# Reading the interface between a minibinder and an acyl-CoA thioesterase

The surface in question belongs to an acyl-CoA thioesterase from Steroidobacter. It runs from a stretch of strands rich in valine, flanked by a loop bearing aspartate and tryptophan, to helices carrying lysines and glutamate. A 68-residue minibinder lays its second helix across it. All structures and outcomes here are computed predictions, and none comes from an experiment.

Target sequence: MSDTAPTNPTSEGVVTYVGVVHGVDCDLMGHLNTARYAAMYDSATWSMLNKLGFRWRADAPLGWVDVRNVIEYEREVPVDSAVRIVTRVKRVGEKSMTLLHELQTGDPWQRNSTFEAVLVQFDNVRRCSTRIPDEHRAEISKYL

Starting binder: FLEDLSGMLDPGSSYEEKRRRLEEEYDRMEREGASPREMRIARRFLEAAREMLDEFEEAERRREEEEQ

This is the structural model for those sequences.
Amino acid sequence: MSDTAPTNPTSEGVVTYVGVVHGVDCDLMGHLNTARYAAMYDSATWSMLNKLGFRWRADAPLGWVDVRNVIEYEREVPVDSAVRIVTRVKRVGEKSMTLLHELQTGDPWQRNSTFEAVLVQFDNVRRCSTRIPDEHRAEISKYL
Amino acid sequence: FLEDLSGMLDPGSSYEEKRRRLEEEYDRMEREGASPREMRIARRFLEAAREMLDEFEEAERRREEEEQ
Repeated sequence: MSDTAPTNPTSEGVVTYVGVVHGVDCDLMGHLNTARYAAMYDSATWSMLNKLGFRWRADAPLGWVDVRNVIEYEREVPVDSAVRIVTRVKRVGEKSMTLLHELQTGDPWQRNSTFEAVLVQFDNVRRCSTRIPDEHRAEISKYL
Repeated sequence: FLEDLSGMLDPGSSYEEKRRRLEEEYDRMEREGASPREMRIARRFLEAAREMLDEFEEAERRREEEEQ
């Protein structure tokens, strides 16, 4: 069977957040405020980690730590917009992965903002960064 | 109305339960007279939520199959 089989359901990534922008989420101009963008993107990152099977546990030997976060604001998001965030893996290195998130609104969905998150595999016992295990790398690579 | 939709994706419930609650909440909004604008927003939300739930459920099922 060809490699175009439906096992790759989106070329734009995985939906990792869905919400509606309410008045309390907005600045005085009626547009989504920067603190709320950050909160939505944080939620999307956790959702992606969960989808990858990296569910947080208090005593887990391995975890992920943020080392660089960059949000680009391209178009304002008005109050009462339905929003979604789609996430893909932009790259995976020896110890790190980079997630690329896109916040979208409208019909059709149009990009309003992007968020690049660099996360490092962390050894919770030794308290240092560590190589991404092959098992984790295999799962992450499904979303490149 | 729209705030209630945001809570439908809480962790801890099954994917089937989440879907059922989303559909019931949409139907409730319509019955209780949500405006056409509110209903358009809710439909857009539901479309995205259904996609998210489908993708997460499928990913979880694949991992469980790989462990067997």

Each variant is made from, and compared with, the best design so far, called the baseline.

## Q68N

Q68N leaves the ranking essentially unchanged and is not kept. Neither glutamine nor the shorter asparagine makes a lasting contact with the target from this position at the binder's C-terminus.

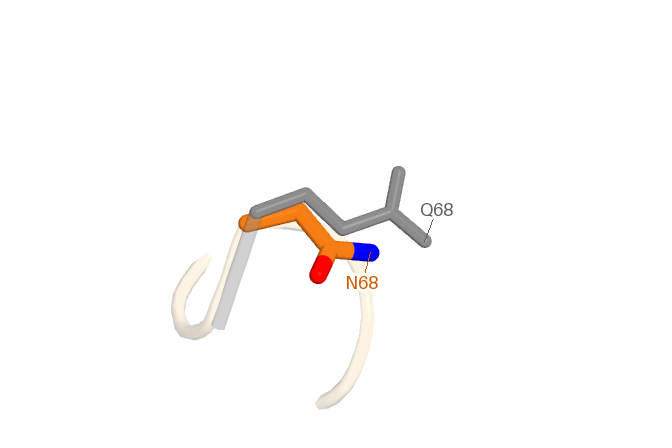
Q68N, with the old side chain in gray and the new one in orange; target residues, blue in these close-ups, are too distant to appear. Here and below, any dashes link polar atoms that lie close in one sampled model; only those that persist from model to model count as bonds in the text.

## R37M

R37M scores about level with the baseline, which stays. On the binder's second helix, Arg37 forms a salt bridge with the target's Asp80, whereas uncharged methionine only grazes it. That ion pair appears dispensable.

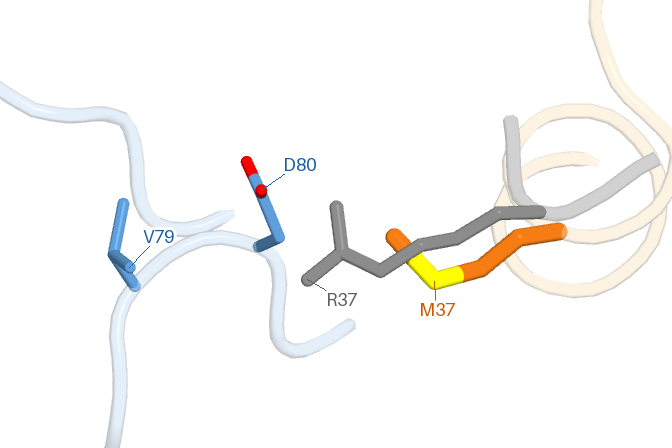
R37M beside the target's Val79 and Asp80.

## E3P, A48E, E55V and R63K

Together, E3P, A48E, E55V and R63K rank far worse and are discarded. The variant cannot be placed reliably on the target, so only the old contacts are known.

Binder Glu3, in the N-terminal loop, skims the target's His22. On the helix, Ala48 nestles against the target's Val18, Arg84 and Trp109, while Glu55 and Arg63 both hydrogen-bond to its Lys51. A glutamate at 48 could crowd a snug site, but no single mutation can be blamed.

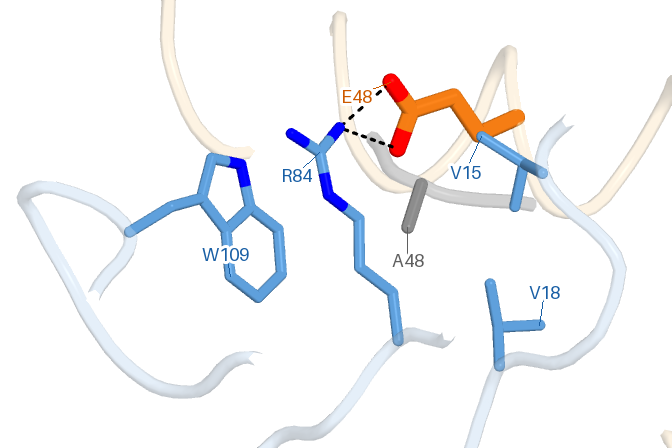
A48E among the target's Val15, Val18, Arg84 and Trp109.

## R44E

With R44E, predicted affinity decreases, so the baseline stands. The binder's Arg44, on the second helix, lies against the target's Ala82, Asp107 and Trp109, pairs with the charge of Asp107 and hydrogen-bonds to the Gly106 backbone.

Glutamate still touches Gly106 and Asp107, with a hydrogen bond to the latter's backbone. However, it loses Ala82 and Trp109 and brings a negative charge close to the aspartate. Repulsion and lost nonpolar contact are both plausible causes.

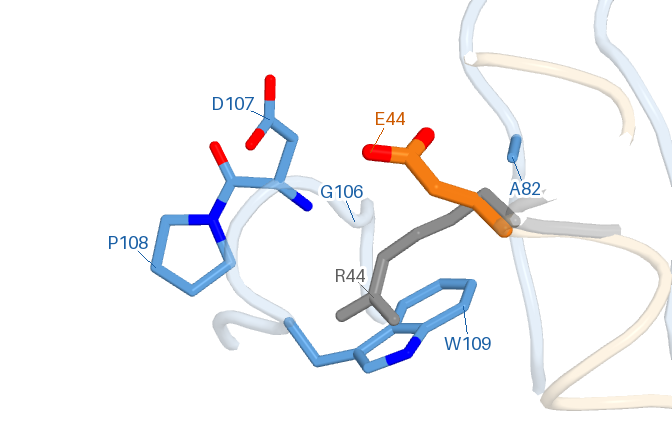
R44E with the target's Ala82, Gly106, Asp107 and Trp109.

## E51M

E51M makes no appreciable difference to the score and is set aside. The binder's Glu51, further along the helix, rests on the target's Val15 and forms a salt bridge with Arg84. Methionine retains only a glancing contact with Arg84, so this charge pair also seems to add little.

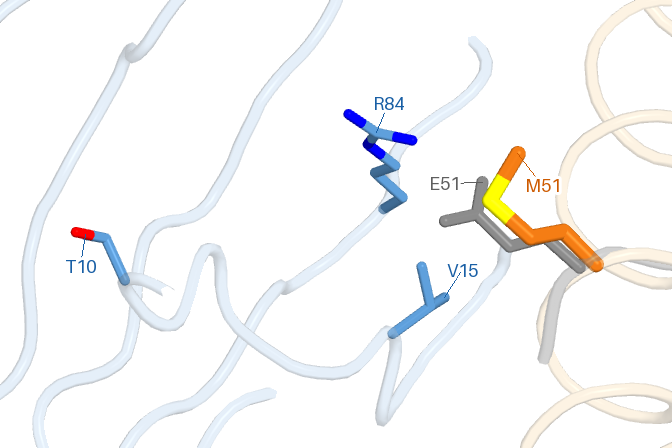
E51M near the target's Thr10, Val15 and Arg84.

## E55S

E55S is superior by the score and becomes the baseline. The binder's helical Glu55 hydrogen-bonds through its backbone to the target's Lys51. Serine keeps that bond and adds another to the same lysine, suggesting that a short hydroxyl side chain fits here better than a long acid.

Elsewhere, binder Arg44 loses its salt bridge with target Asp107, yet the design still comes out ahead.

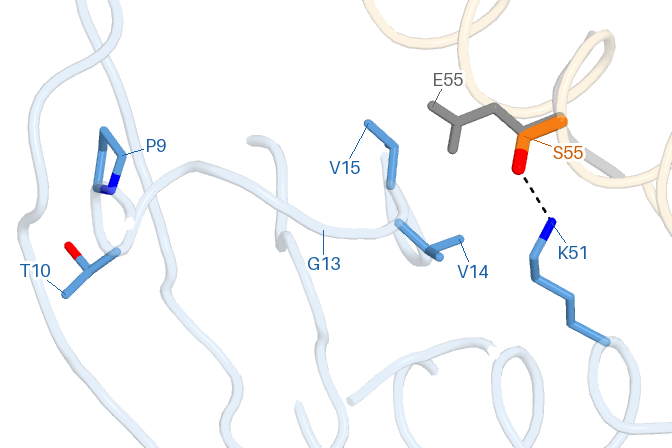
E55S with the target's Val14, Val15 and Lys51.

## I41G, A48T, A59R and E60N

The combination of I41G, A48T, A59R and E60N scores far below the baseline and is dropped. No trustworthy bound structure emerges.

All four positions lie on the second helix. In the baseline, Ile41 covers the target's Val20 and Asp80, Ala48 meets Val18, Arg84 and Trp109, and Ala59 touches Lys51; binder Glu60 has no persistent partner. Glycine removes a nonpolar side chain and tends to loosen helices, threonine adds a branch, and arginine puts positive charge near a lysine. Any of these might contribute.

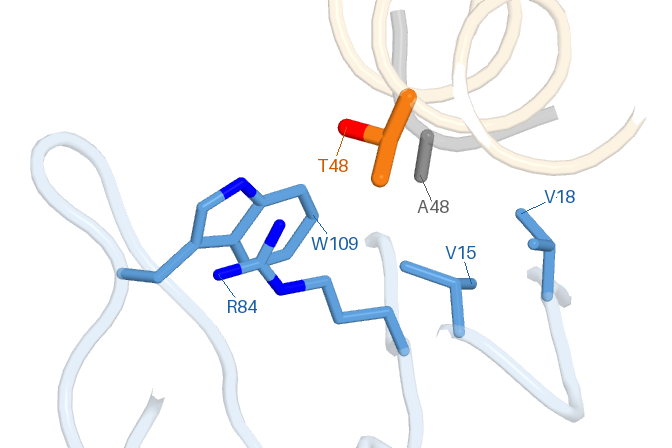
A48T, with the variant superimposed on the earlier design's pose, beside the target's Val18, Arg84 and Trp109.

## E3T, S6I, A48F and R63H

Carrying E3T, S6I, A48F and R63H, this variant is expected to be a much weaker binder and is rejected. Its position on the target is uncertain.

In the baseline's N-terminal loop, Glu3 leans on the target's His22 and Ser6 has no regular contact. Binder Arg63 reaches the target's Lys51 backbone, Gly53 and Glu139. Phenylalanine at binder position 48 needs far more room than alanine between the target's Val18, Arg84 and Trp109. Three different larger residues at 48 have now accompanied steep declines, which hints at a size limit, although none is tested alone.

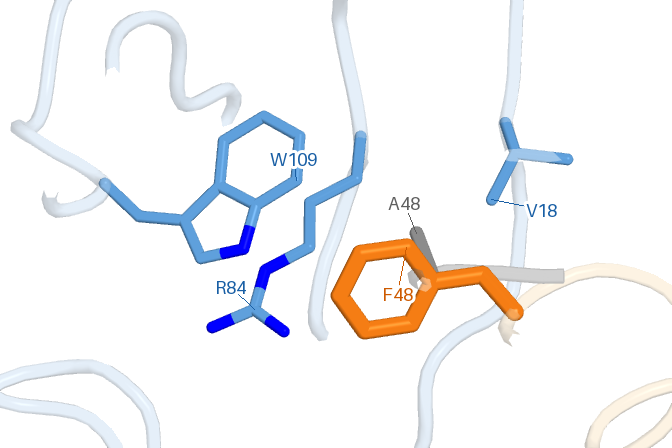
A48F against the target's Val18, Arg84 and Trp109.

## E60D

E60D ranks about the same and is not adopted. Where the binder's helical Glu60 has no stable contact, aspartate forms a salt bridge with Arg55 in a target loop. Exposed ion pairs compete with water, which may explain why gaining one changes so little.

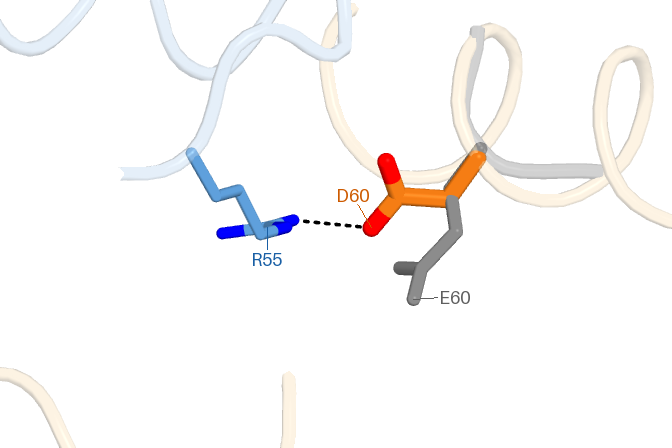
E60D and the target's Arg55.

## R44L

Predicted affinity increases with R44L, making it the new baseline. By this stage the binder's Arg44 touches the target's Asp107 and Trp109 and hydrogen-bonds to the Gly106 backbone, with no salt bridge. Leucine gives up the hydrogen bond, keeps both packing contacts and adds Ala82.

Set beside R44E, this suggests that the site values nonpolar coverage of Ala82 and Trp109 more than a positive charge. Leucine supplies that coverage without placing an acid next to Asp107.

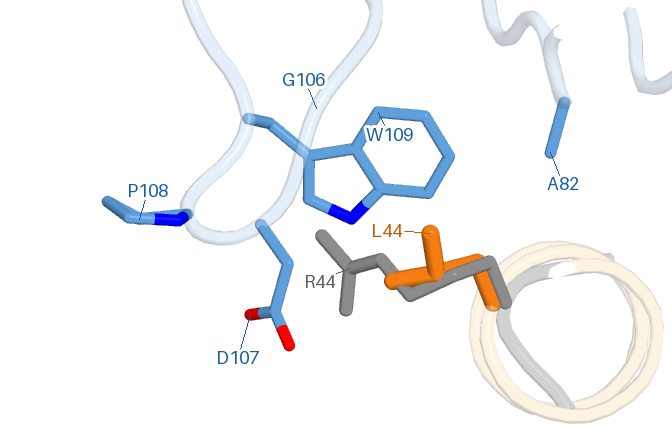
R44L with the target's Ala82, Gly106, Asp107 and Trp109.

## F45L

F45L neither raises nor lowers the score appreciably, and phenylalanine is retained. From the binder's helix, Phe45 lies across the target's strand residues Val18, Gly19 and Val20. Leucine keeps the first two and trades Val20 for Ala82.

Its neighbors adjust: binder Leu5 gains the target's Val18, Leu2 loses Val20, and Ile41 loses Val20 and Asp80. The patch seems to accept either an aromatic or an aliphatic side chain.

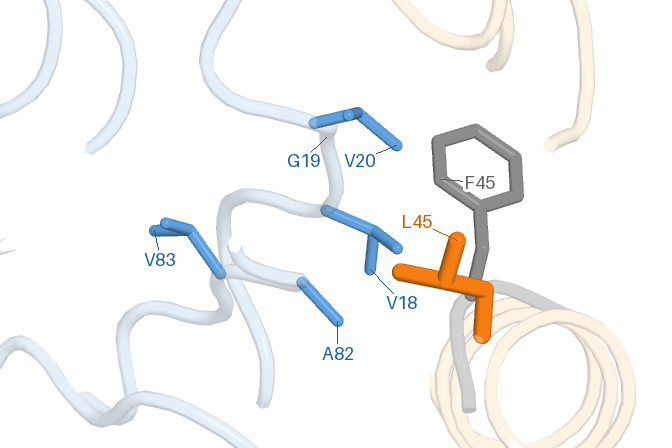
F45L over the target's Val18, Gly19, Val20 and Ala82.

## E66Q

For E66Q, predicted affinity holds steady, as does the baseline. Near the end of the binder's helix, Glu66 pairs with the target's Lys142 but also sits close to its negatively charged Glu139. Glutamine hardly reaches either. Removing an attraction and a repulsion together may simply cancel out.

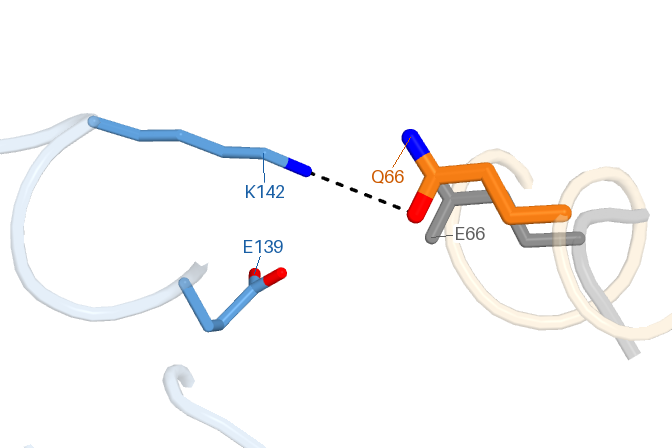
E66Q near the target's Glu139 and Lys142.

## F1E

F1E scores on a par with the baseline and is not carried forward. The binder's first residue makes no sustained target contact as either phenylalanine or glutamate, so the large change in chemistry has little to act on.

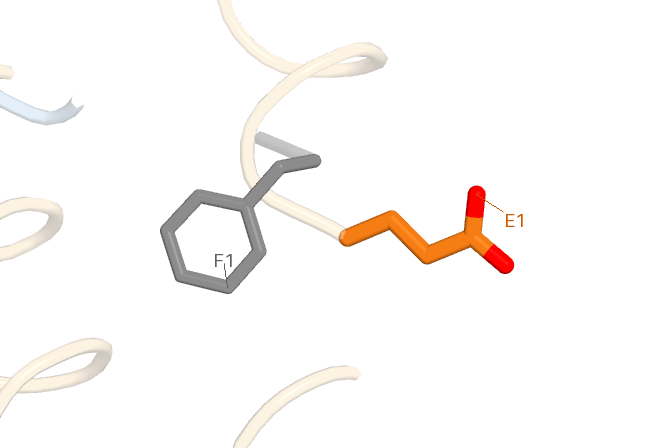
F1E, with the old binder superimposed on the new pose and no target residue near enough to draw.

## F1Q, A59I, R63Y and E66R

Combining F1Q, A59I, R63Y and E66R leaves the rank roughly where it was, and none is kept. Binder position 1 stays out of contact, and Ile59 touches the target's Lys51 as alanine does.

Binder Arg63 bonds to the target's Lys51 backbone and touches Gly53, but lies near the like charge of Arg55. Tyrosine instead hydrogen-bonds to the backbone of target Asn50, Gly53, Phe54 and Arg55, and rests against Gly53 and Arg55. Meanwhile, binder Arg66 gives up the salt bridge to the target's Lys142 and approaches its positive Arg57. Binder Leu44 also loses target Ala82, and Ser55 loses its extra bond to Lys51. Gains and losses may offset one another.

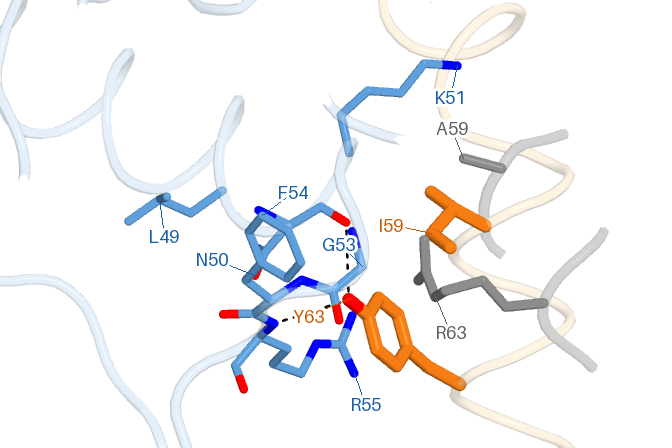
R63Y and A59I, with the old binder superimposed on the new pose, near the target's Asn50, Lys51, Gly53, Phe54 and Arg55.

## F1H

F1H is effectively tied with the baseline, which remains in place. Like the other residues tried at the binder's N-terminus, histidine finds no consistent partner on the target.

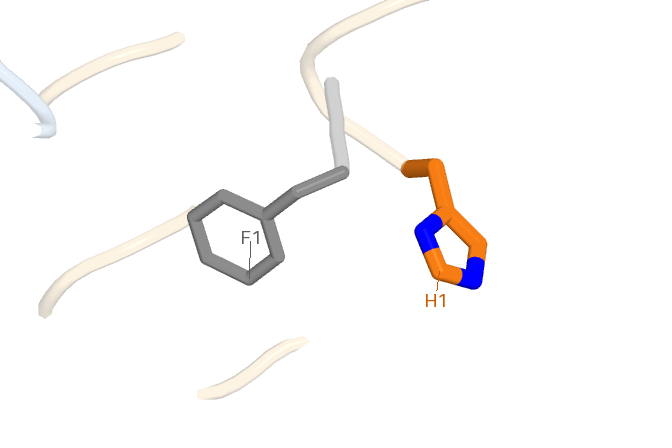
F1H, with the old binder superimposed on the new pose and no target residue within drawing range.

## L2F, E3Y, S6E and E67H

The variant with L2F, E3Y, S6E and E67H is expected to be a stronger binder and takes over as the baseline. Previously the binder's N-terminal loop holds on lightly: Leu2 touches the target's Val20, Glu3 brushes His22, and Ser6 brushes both.

Now binder Phe2 hydrogen-bonds through its backbone to the target's His22. Tyr3 forms a backbone-to-backbone bond with Val20, lies against His22, Asp25 and Arg36, and hydrogen-bonds to Asp25, making use of both a broad ring and polar groups. Binder Glu6 hydrogen-bonds to the target's Ser43. Position 67 of the binder stays free of steady contact.

Unchanged binder residues join in: Phe1 meets the target's Val20, Asp4 meets Tyr17, and Leu5 pairs its backbone with Val18. The loop appears to settle along the target strand much as an added strand would. This probably explains the gain, but the credit belongs to the mutations as a group.

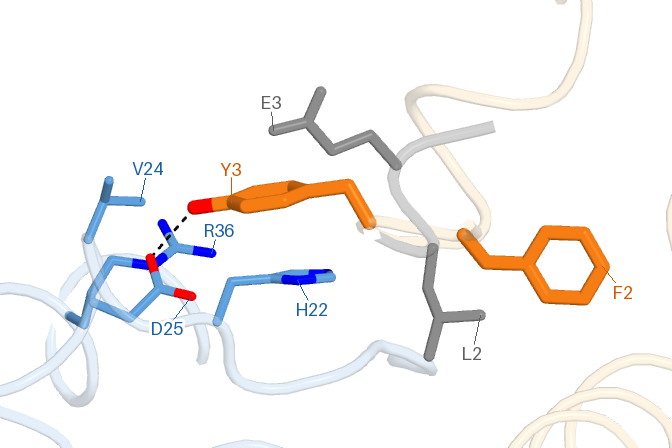
E3Y and L2F, with the old binder superimposed on the new pose, beside the target's His22, Val24, Asp25 and Arg36.

## E6L, M52V, S55A and R63K

E6L, M52V, S55A and R63K together are far inferior by the score and are not retained. The prediction yields no dependable binding arrangement.

Leucine and alanine lack the polar groups with which binder Glu6 and Ser55 can reach the target's Ser43 and Lys51. Valine is shorter and less suited to a helix than Met52, which covers the target's Val15 and Thr16. Lysine keeps the charge of Arg63, here paired with target Glu139, but offers fewer hydrogen-bonding geometries. Their individual effects cannot be separated.

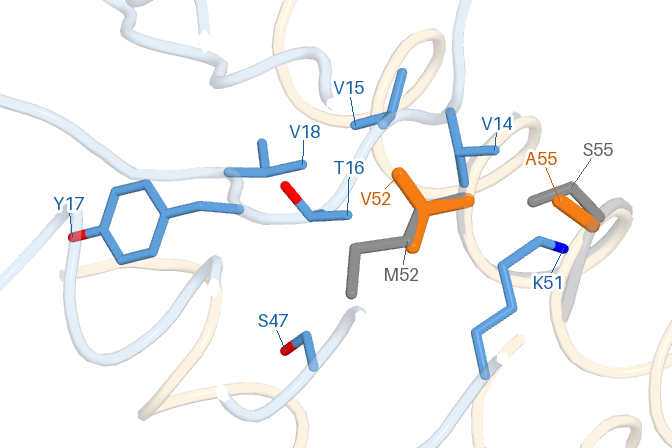
M52V and S55A, with the variant superimposed on the earlier design's pose, near the target's Val15, Thr16 and Lys51.

## What this target wants from a binder

The best design carries E55S, R44L, L2F, E3Y, S6E and E67H. It ranks far better than the start, and its interface is predicted with confidence.

Final binder: FFYDLEGMLDPGSSYEEKRRRLEEEYDRMEREGASPREMRIARLFLEAAREMLDSFEEAERRREEEHQ

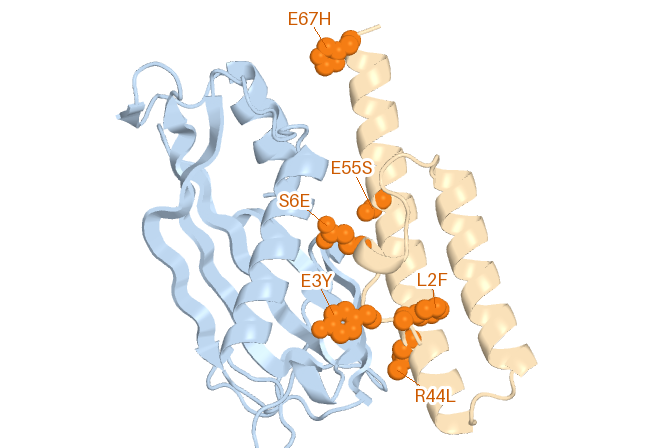
The final complex, with the target in pale blue, the binder in pale orange and side chains that differ from the start as orange spheres.

The predictions favor a nonpolar helix face over the target's strands and Trp109, built from binder Ile41, Leu44, Phe45, Ala48 and Met52. Leucine at 44 has direct support, and leucine also serves at 45. Around the target's Lys51, they favor a small hydrogen-bonding serine at binder position 55, with Phe56 and Ala59 packing alongside. They also favor an N-terminal segment that pairs with the backbone of target Val18 and Val20, with binder Tyr3 reaching Asp25 and Glu6 reaching Ser43, though these residues improve the design only as part of a set.

The clearest thing to avoid is an acid at binder position 44, next to the target's Asp107. Enlarging Ala48 looks risky, as does lysine or histidine at 63, but that evidence comes entirely from combined mutations, and a variant with tyrosine at 63 holds its rank. Adding or removing the salt bridges at binder positions 37, 51, 60 and 66 does little to predicted affinity, so the predictions favor attention to close packing and well-placed hydrogen bonds.